Side-chain substitutions in a minibinder against a Cytomitobacter DUF4143 domain-containing protein

Target, the Cytomitobacter DUF4143 domain-containing protein (possibly a single domain of it): MLNSYHKGMFYELLSILILSIRGHRILKWRCKTPVGEIDIISKKGKHIFINEVKYRKNIEDAYHFINPKYQNRLEKTYYWWLYNNSKFESLEPQFKYIFWHKMFRMKYI

Starting minibinder: MLEELLKKMGFDPEIIENFLEVYNKAIKAVKKKKPDKFVKKFEDFAKFLYEYSKEFKSSEKPFKEFVKEFFEFVELLQEVEFLQ

Co-folded model of the target and the binder:
């Protein structure tokens, strides 16, 4: 059995795999900044994706973690990172969630 | 073989289709006389992921080994793109 730390990393890695087979290029995994953290930053075409990974047995429970304060932190973190990675400034950002409700079962919202 | 294994693991049909699309790109690269090792690596990685997933209880396998195999496969996906 994976411990709690490794279980979180497992779903993040699995998310990277799924994004990669869907044509995404992974730019950063576990992006840590002074103003917050982002699980996965990826790009595809003219878009850059700010991806947050959650595991919840009930997809309905996952939505209670989506709120304006959390979203604001993600936005601040992304723009801090972008300031230090300005070659991606032309890409249109999209904030996305990857919800795993069973091993190998996910929704990309 | 690959498709049935992915179904047995429980991937959504859309995700399975995405895997198969990349796998088919690797096959096309082999038909253009590129290295055929990429096809075998897809099958080996799918088996590896399946076997790892079956052991939900404490595994004596180092998680470090899983991460290594995982990123080697992700790197392979980039190589398949360059072969196109």
């Amino acid at each position: 059995m994976l411990n709690s730390y490794h279980k979180g990393m497992f779903y993040e890695l699995l998310s990277i795999l799924i994004l990669s087979i869907r044509g995404h290029r992974i730019l950063k995994w576990r992006c840590k900044t002074p103003v917050g953290e982002i699980d996965i930053i990826s790009k595809k075409g003219k878009h850059i994706f700010i991806n947050e990974v959650k595991y919840r047995k009930n997809i309905e429970d996952a939505y209670h973690f989506i709120n304006p304060k959390y979203q604001n932190r993600l936005e601040k973190t992304y723009y801090w990172w972008l300031y230090n990675n300005s070659k991606f400034e032309s890409l249109e950002p999209q904030f996305k969630y990857i919800f795993w409700h069973k091993m190998f079962r996910m929704k990309y919202i | 073989m690959l498709e049935e294994l992915l179904k047995k693991m429980g991937f959504d049909p859309e995700i399975i289709e995405n895997f198969l699309e990349v796998y088919n790109k690797a096959i096309k690269a082999v038909k253009k006389k590129k290295p055929d090792k990429f096809v075998k690596k897809f099958e080996d990685f799918a088996k590896f992921l399946y076997e790892y997933s079956k052991e939900f209880k404490s595994s004596e396998k180092p998680f470090k080994e899983f991460v290594k195999e995982f990123f080697e496969f992700v790197e392979l996906l980039q190589e398949v793109e360059f072969l196109q």

All structures were computed rather than measured, as was every judgement of whether a substitution strengthened, weakened or maintained binding.

(1) The first candidate carried K33G, in a binder loop where the lysine made no stable contact with the target. It outperformed the starting design in silico and became the parent, the design on which further substitutions were made. The glycine made no stable contact either, and the salt bridge between binder E14 and target R22 disappeared. The contacts did not explain the gain, although glycine may have let the loop turn more easily.

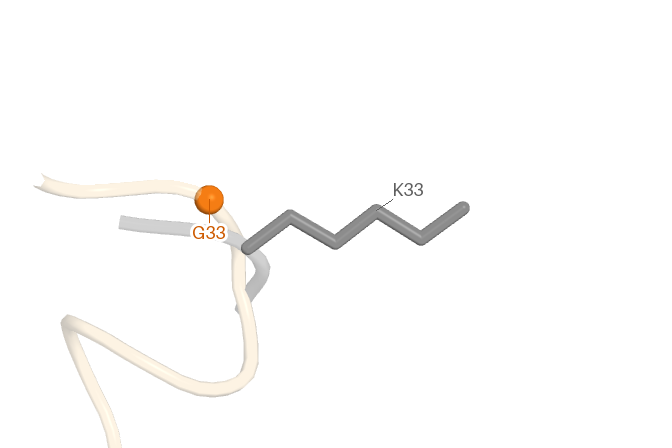
K33G, with no target residue near enough to draw; in all close-ups the old side chain is gray, the new one orange and target residues blue. In every panel, a dashed line is a polar contact in that particular model; a bond that most other predictions lack is treated as absent in the text.

(2) P62K and F70L were introduced together in the binder's fourth helix. P62 had no lasting target contact, whereas F70 lay against L13, L14, I16 and L17 of a target helix. The pair was predicted to boost binding and was carried forward. K62 stayed off the target and L70 touched only target L13, but binder V74 now met target S20 and binder E14 regained its salt bridge to target R22. A smaller side chain may have let the helix settle better, or removing proline may have steadied it; the two effects could not be separated.

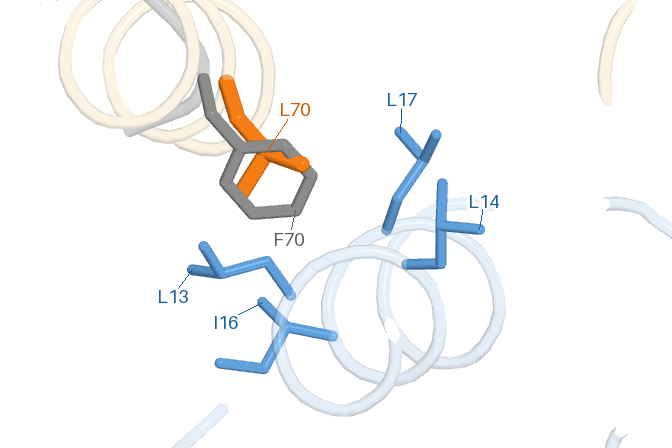
F70L beside target L13, L14, I16 and L17.

(3) Y50E replaced a tyrosine in the third helix that did not consistently touch the target. This candidate underperformed the parent by a wide margin in silico and was discarded. No reliable binding pose was found. The aromatic ring may have supported the binder's own helical packing, a role that a charged glutamate would fill poorly.

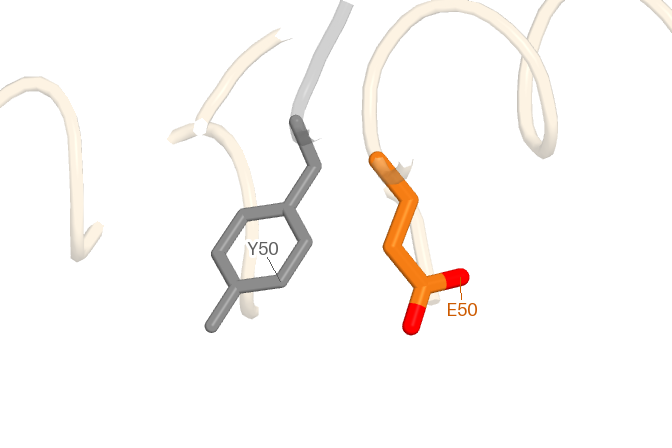
Y50E laid onto the parent's pose, with no target residue in drawing range.

(4) Y50E was next combined with V74A, which shortened a fourth-helix valine resting on target S20. Predicted binding fell sharply, and the parent was retained. The complex could not be modelled with confidence. Since Y50E had done as much alone, this candidate revealed little about position 74.

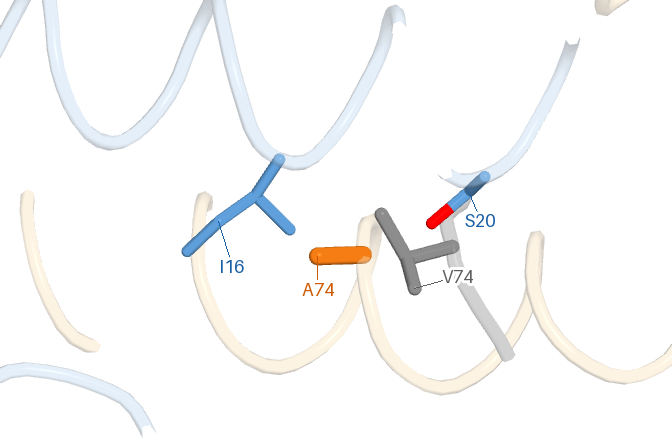
V74A with target I16 and S20.

(5) A46S added a hydroxyl group at a third-helix position with no steady target contact. The candidate matched the parent in silico and was not adopted. Serine likewise stayed clear of the target, while binder N18 lost its packing against target I21. The small size of the change probably explained why it was tolerated.

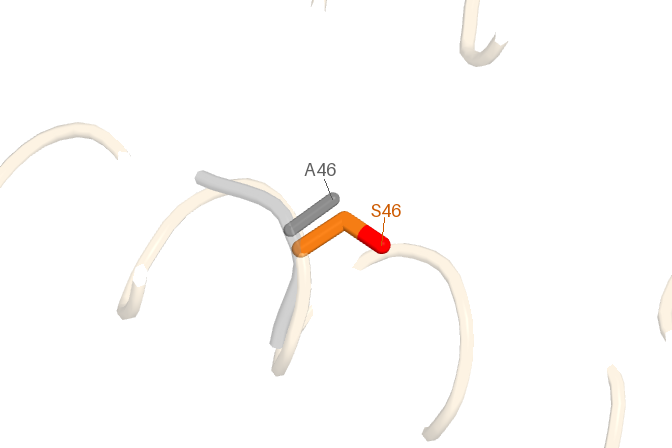
A46S, with no target residue close enough to appear.

(6) Near the end of the fourth helix, V80E exchanged a valine that made no lasting target contact for an acidic residue. The substitution was predicted to diminish binding greatly and was dropped. No dependable pose emerged. Target contacts offered no explanation, but the valine may have helped hold the binder's helices together, and burying a charge there would be costly.

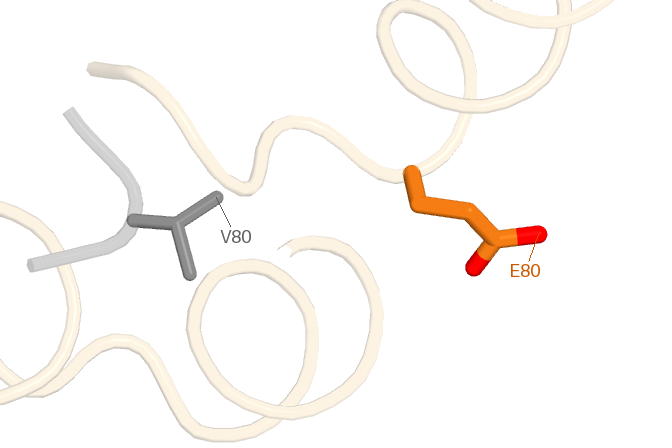
V80E superimposed on the parent's pose, with no target residue near enough to show.

(7) This candidate paired A26L in the second helix with V67M in the fourth. A26 had no stable contact with the target, and V67 only grazed target L13. In silico it fell far short of the parent, which was kept. Its position on the target was uncertain. Both substitutions added bulk and either might have caused crowding, but the pair alone could not show which.

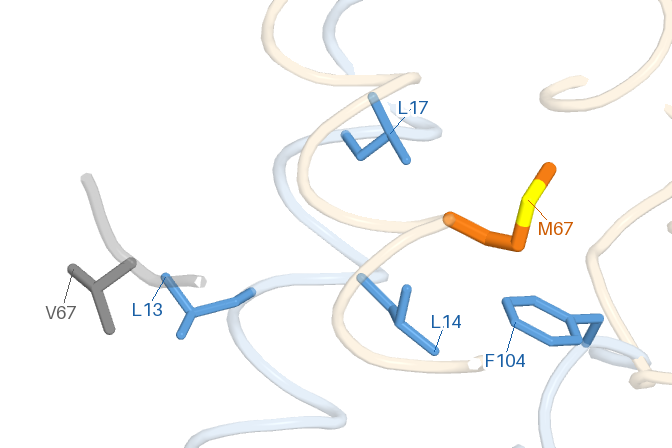
V67M placed on the parent's pose, with target L13, L14, L17 and F104.

(8) A26L was then made by itself, again enlarging an alanine that did not engage the target. It too underperformed severely in silico and was set aside. With no convincing pose, this substitution was sufficient to account for the preceding result. The alanine plausibly occupied a tight space within the binder that could not admit leucine.

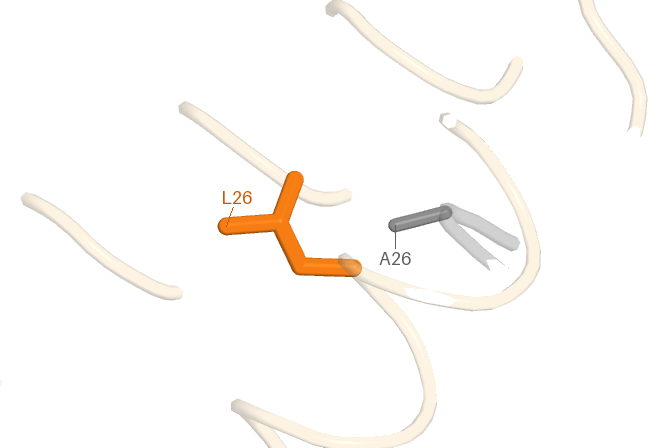
A26L overlaid on the parent's pose, with no target residue within drawing distance.

(9) G10W and L49V altered the region facing target F104. Binder G10, in the loop after the first helix, brushed target F104 and R105, while L49 in the third helix packed against F104. A large loss of binding was predicted, and neither substitution was kept. The binder could not be placed reliably. Tryptophan may have obstructed a close approach of the loop, or valine may have been too short to cover the target's ring; neither was tested alone.

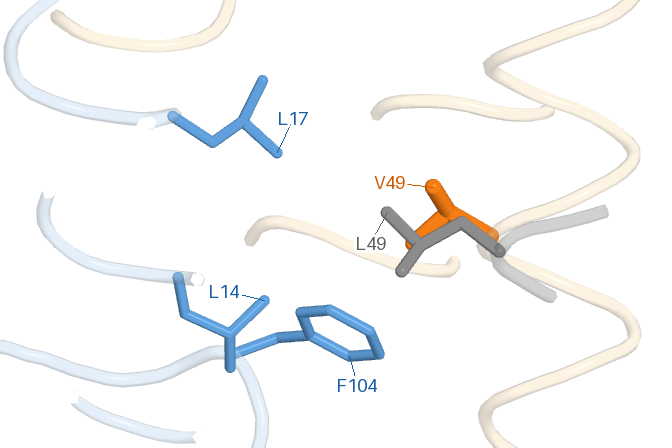
L49V with target L14, L17 and F104.

(10) Y50E, at a position with no steady target contact, was combined with V67M, at the valine that lightly touched target L13. The parent outperformed this candidate by far in silico and remained in place. Again there was no trustworthy pose. V67M evidently did not rescue Y50E, but its own effect was masked.

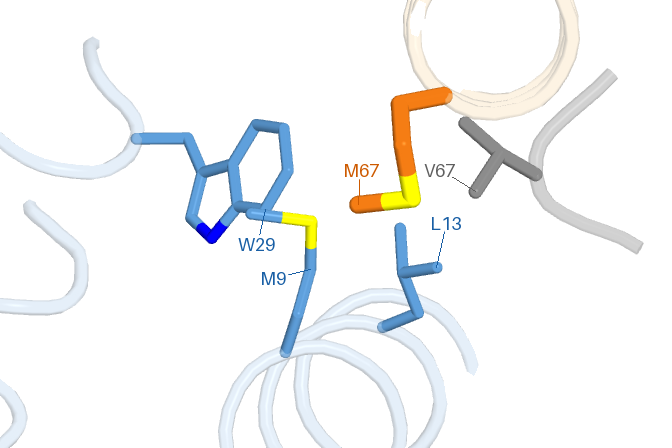
V67M with target M9, L13 and W29.

(11) E81N removed a negative charge near the binder's C-terminus, where the glutamate had no persistent target contact. Binding was predicted to diminish substantially, so the substitution was rejected. The asparagine made no stable contact, yet the pose shifted, and packing was lost between binder D12 and target R105 and between binder F56 and target L2. The effect therefore seemed indirect, perhaps because asparagine supports a helix less well than glutamate.

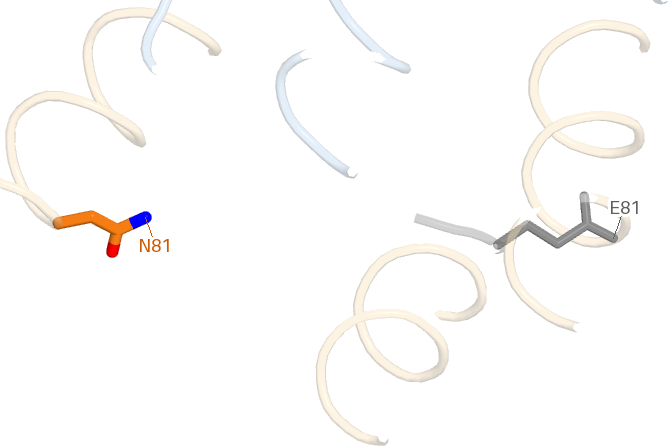
E81N with the parent laid onto the new pose and no target residue near enough to draw.

(12) L77V placed a shorter, branched side chain in the fourth helix, where leucine had packed against target S20 and I21. The candidate outperformed the parent in silico and replaced it. Valine preserved both contacts, and new hydrogen bonds formed from the backbone of binder G10 to target R105 and between the backbones of binder F56 and target L2. Less bulk at this point may have allowed the whole binder to seat more closely.

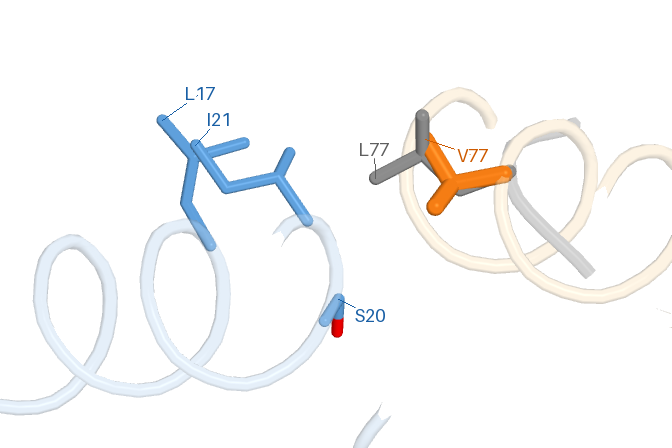
L77V with target L17, S20 and I21.

(13) On this parent, V67M was tested alone, lengthening the valine that made only glancing contact with target L13. It was predicted to diminish binding markedly and was not retained. As in both earlier candidates containing it, no credible pose was obtained. Methionine is hydrophobic like the neighbouring target surface, so the likelier problem was a lack of room.

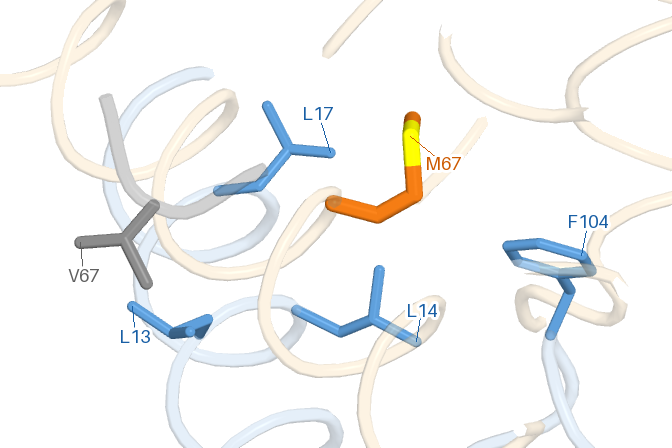
V67M modelled onto the parent's pose, with target L13, L14, L17 and F104.

(14) S58H and F71M changed two interface residues. Binder S58, in the loop before the fourth helix, hydrogen-bonded to the backbone of target M1 and N3 and packed against L2; F71, within that helix, touched target L13, I16 and W29. Predicted binding was essentially unchanged, and the parent stayed. H58 kept only the contact with target L2, and M71 only that with L13. Binder I15 and N18 lost packing against target M106 and R22, respectively, and binder F56 lost its backbone bond to target L2. New packing of binder V67 on target L13 and binder V74 on target I16 may have offset these losses.

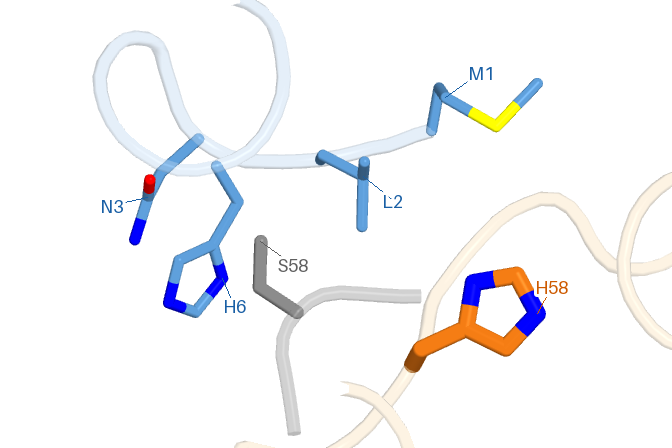
S58H with target M1, L2, N3 and H6.

(15) M9W and V77M were made at the end of the first helix, where M9 lay against target F104, and in the fourth, where V77 met target S20 and I21. The candidate greatly underperformed in silico and was abandoned. No pose could be assigned with confidence. A longer residue at 77 ran counter to the earlier gain with valine, but the bulky tryptophan could equally have been responsible.

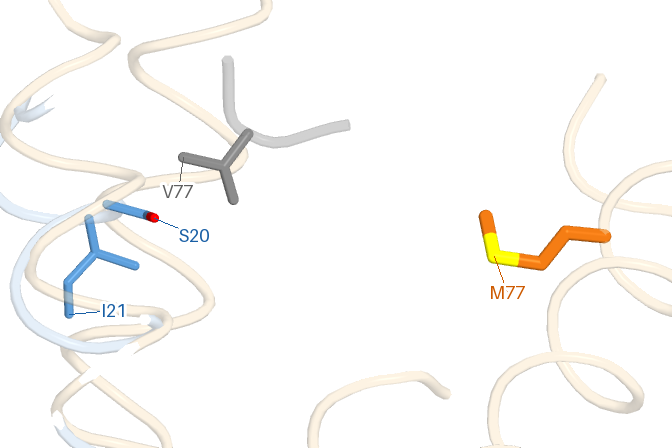
V77M laid onto the parent's pose, with target S20 and I21.

(16) V74A was now examined alone, trimming the valine that rested on target S20. Predicted binding dropped steeply, and the valine was kept. The model gave no secure pose, even without Y50E. Alanine probably left a gap between the helices of binder and target, suggesting that a smaller side chain was not generally beneficial along this face.

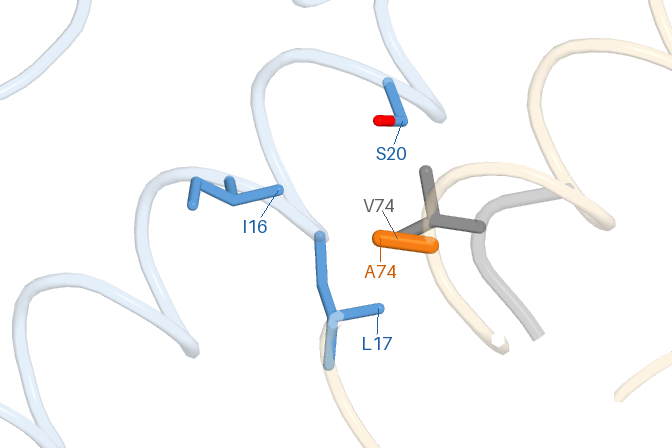
V74A with target I16, L17 and S20.

(17) Y23T replaced a second-helix tyrosine that had no regular contact with the target. Relative to the parent, the candidate underperformed heavily in silico and went no further. Its binding pose was unresolved. Lost packing within the binder, together with threonine's weak preference for helices, was a possible cause.

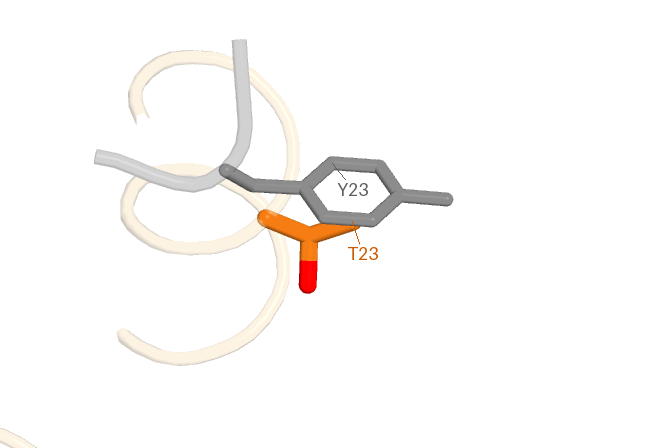
Y23T superimposed on the parent's pose, with no target residue close enough to show.

(18) E81N was revisited in the current parent, where the glutamate just reached target I21. Once more it was predicted to diminish binding strongly and was discarded. N81 had no stable target contact. Binder V74 gained packing against target I16, but binder G10 lost its hydrogen bond to target R105, and binder N18 no longer packed against target I21 and R22. The distant losses again pointed to an indirect effect, possibly through a less stable helix end.

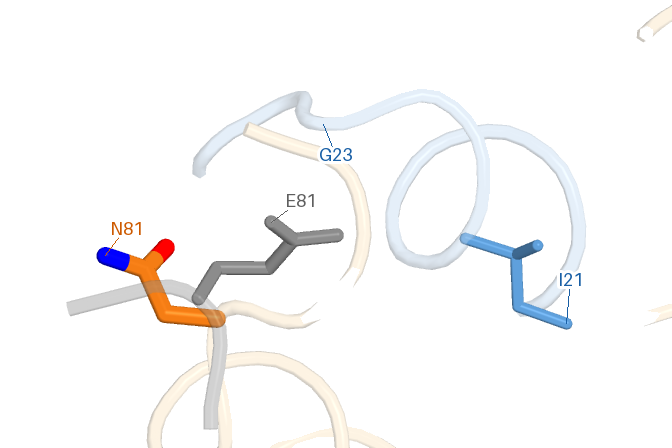
E81N with target I21 and G23.

The best design was candidate 12, carrying K33G, P62K, F70L and L77V. It far outperformed the starting design in silico, and its interface was modelled with confidence.

Final sequence: MLEELLKKMGFDPEIIENFLEVYNKAIKAVKKGKPDKFVKKFEDFAKFLYEYSKEFKSSEKKFKEFVKELFEFVELVQEVEFLQ

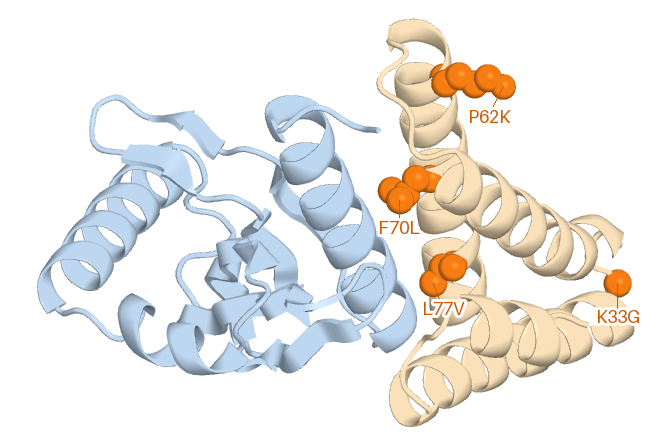
The final complex, with the target in pale blue, the binder in pale orange and side chains differing from the start as orange spheres.

The predictions favored a closely fitted hydrophobic surface along the target helix running from H6 to R22. Binder F63, F66 and Y52 covered target F10; F66, L70 and F71 covered target L13; and F19, F45 and F73 met target L17. Valines at binder 74 and 77 suited target S20, with V77 also reaching I21. A second patch enclosed target F104 with binder M9, F11, L49 and S53. Polar contacts lined the edges: binder G10 and D12 with target R105, N18 with target R22, E60 with target H6, and F56 and S58 with the backbone of the target's N-terminus. Many of these binder positions were never varied, so their roles rested on the model alone.

Size appeared to matter as much as hydrophobicity. The predictions preferred valine to methionine at binder position 67, to alanine at 74 and to leucine at 77, and accepted leucine at 70 alongside P62K. They disfavored the pairs G10W with L49V and M9W with V77M. They also favored keeping binder Y23, A26, Y50, V80 and E81, which touched the target little or not at all but may have maintained the shape that presented the interface.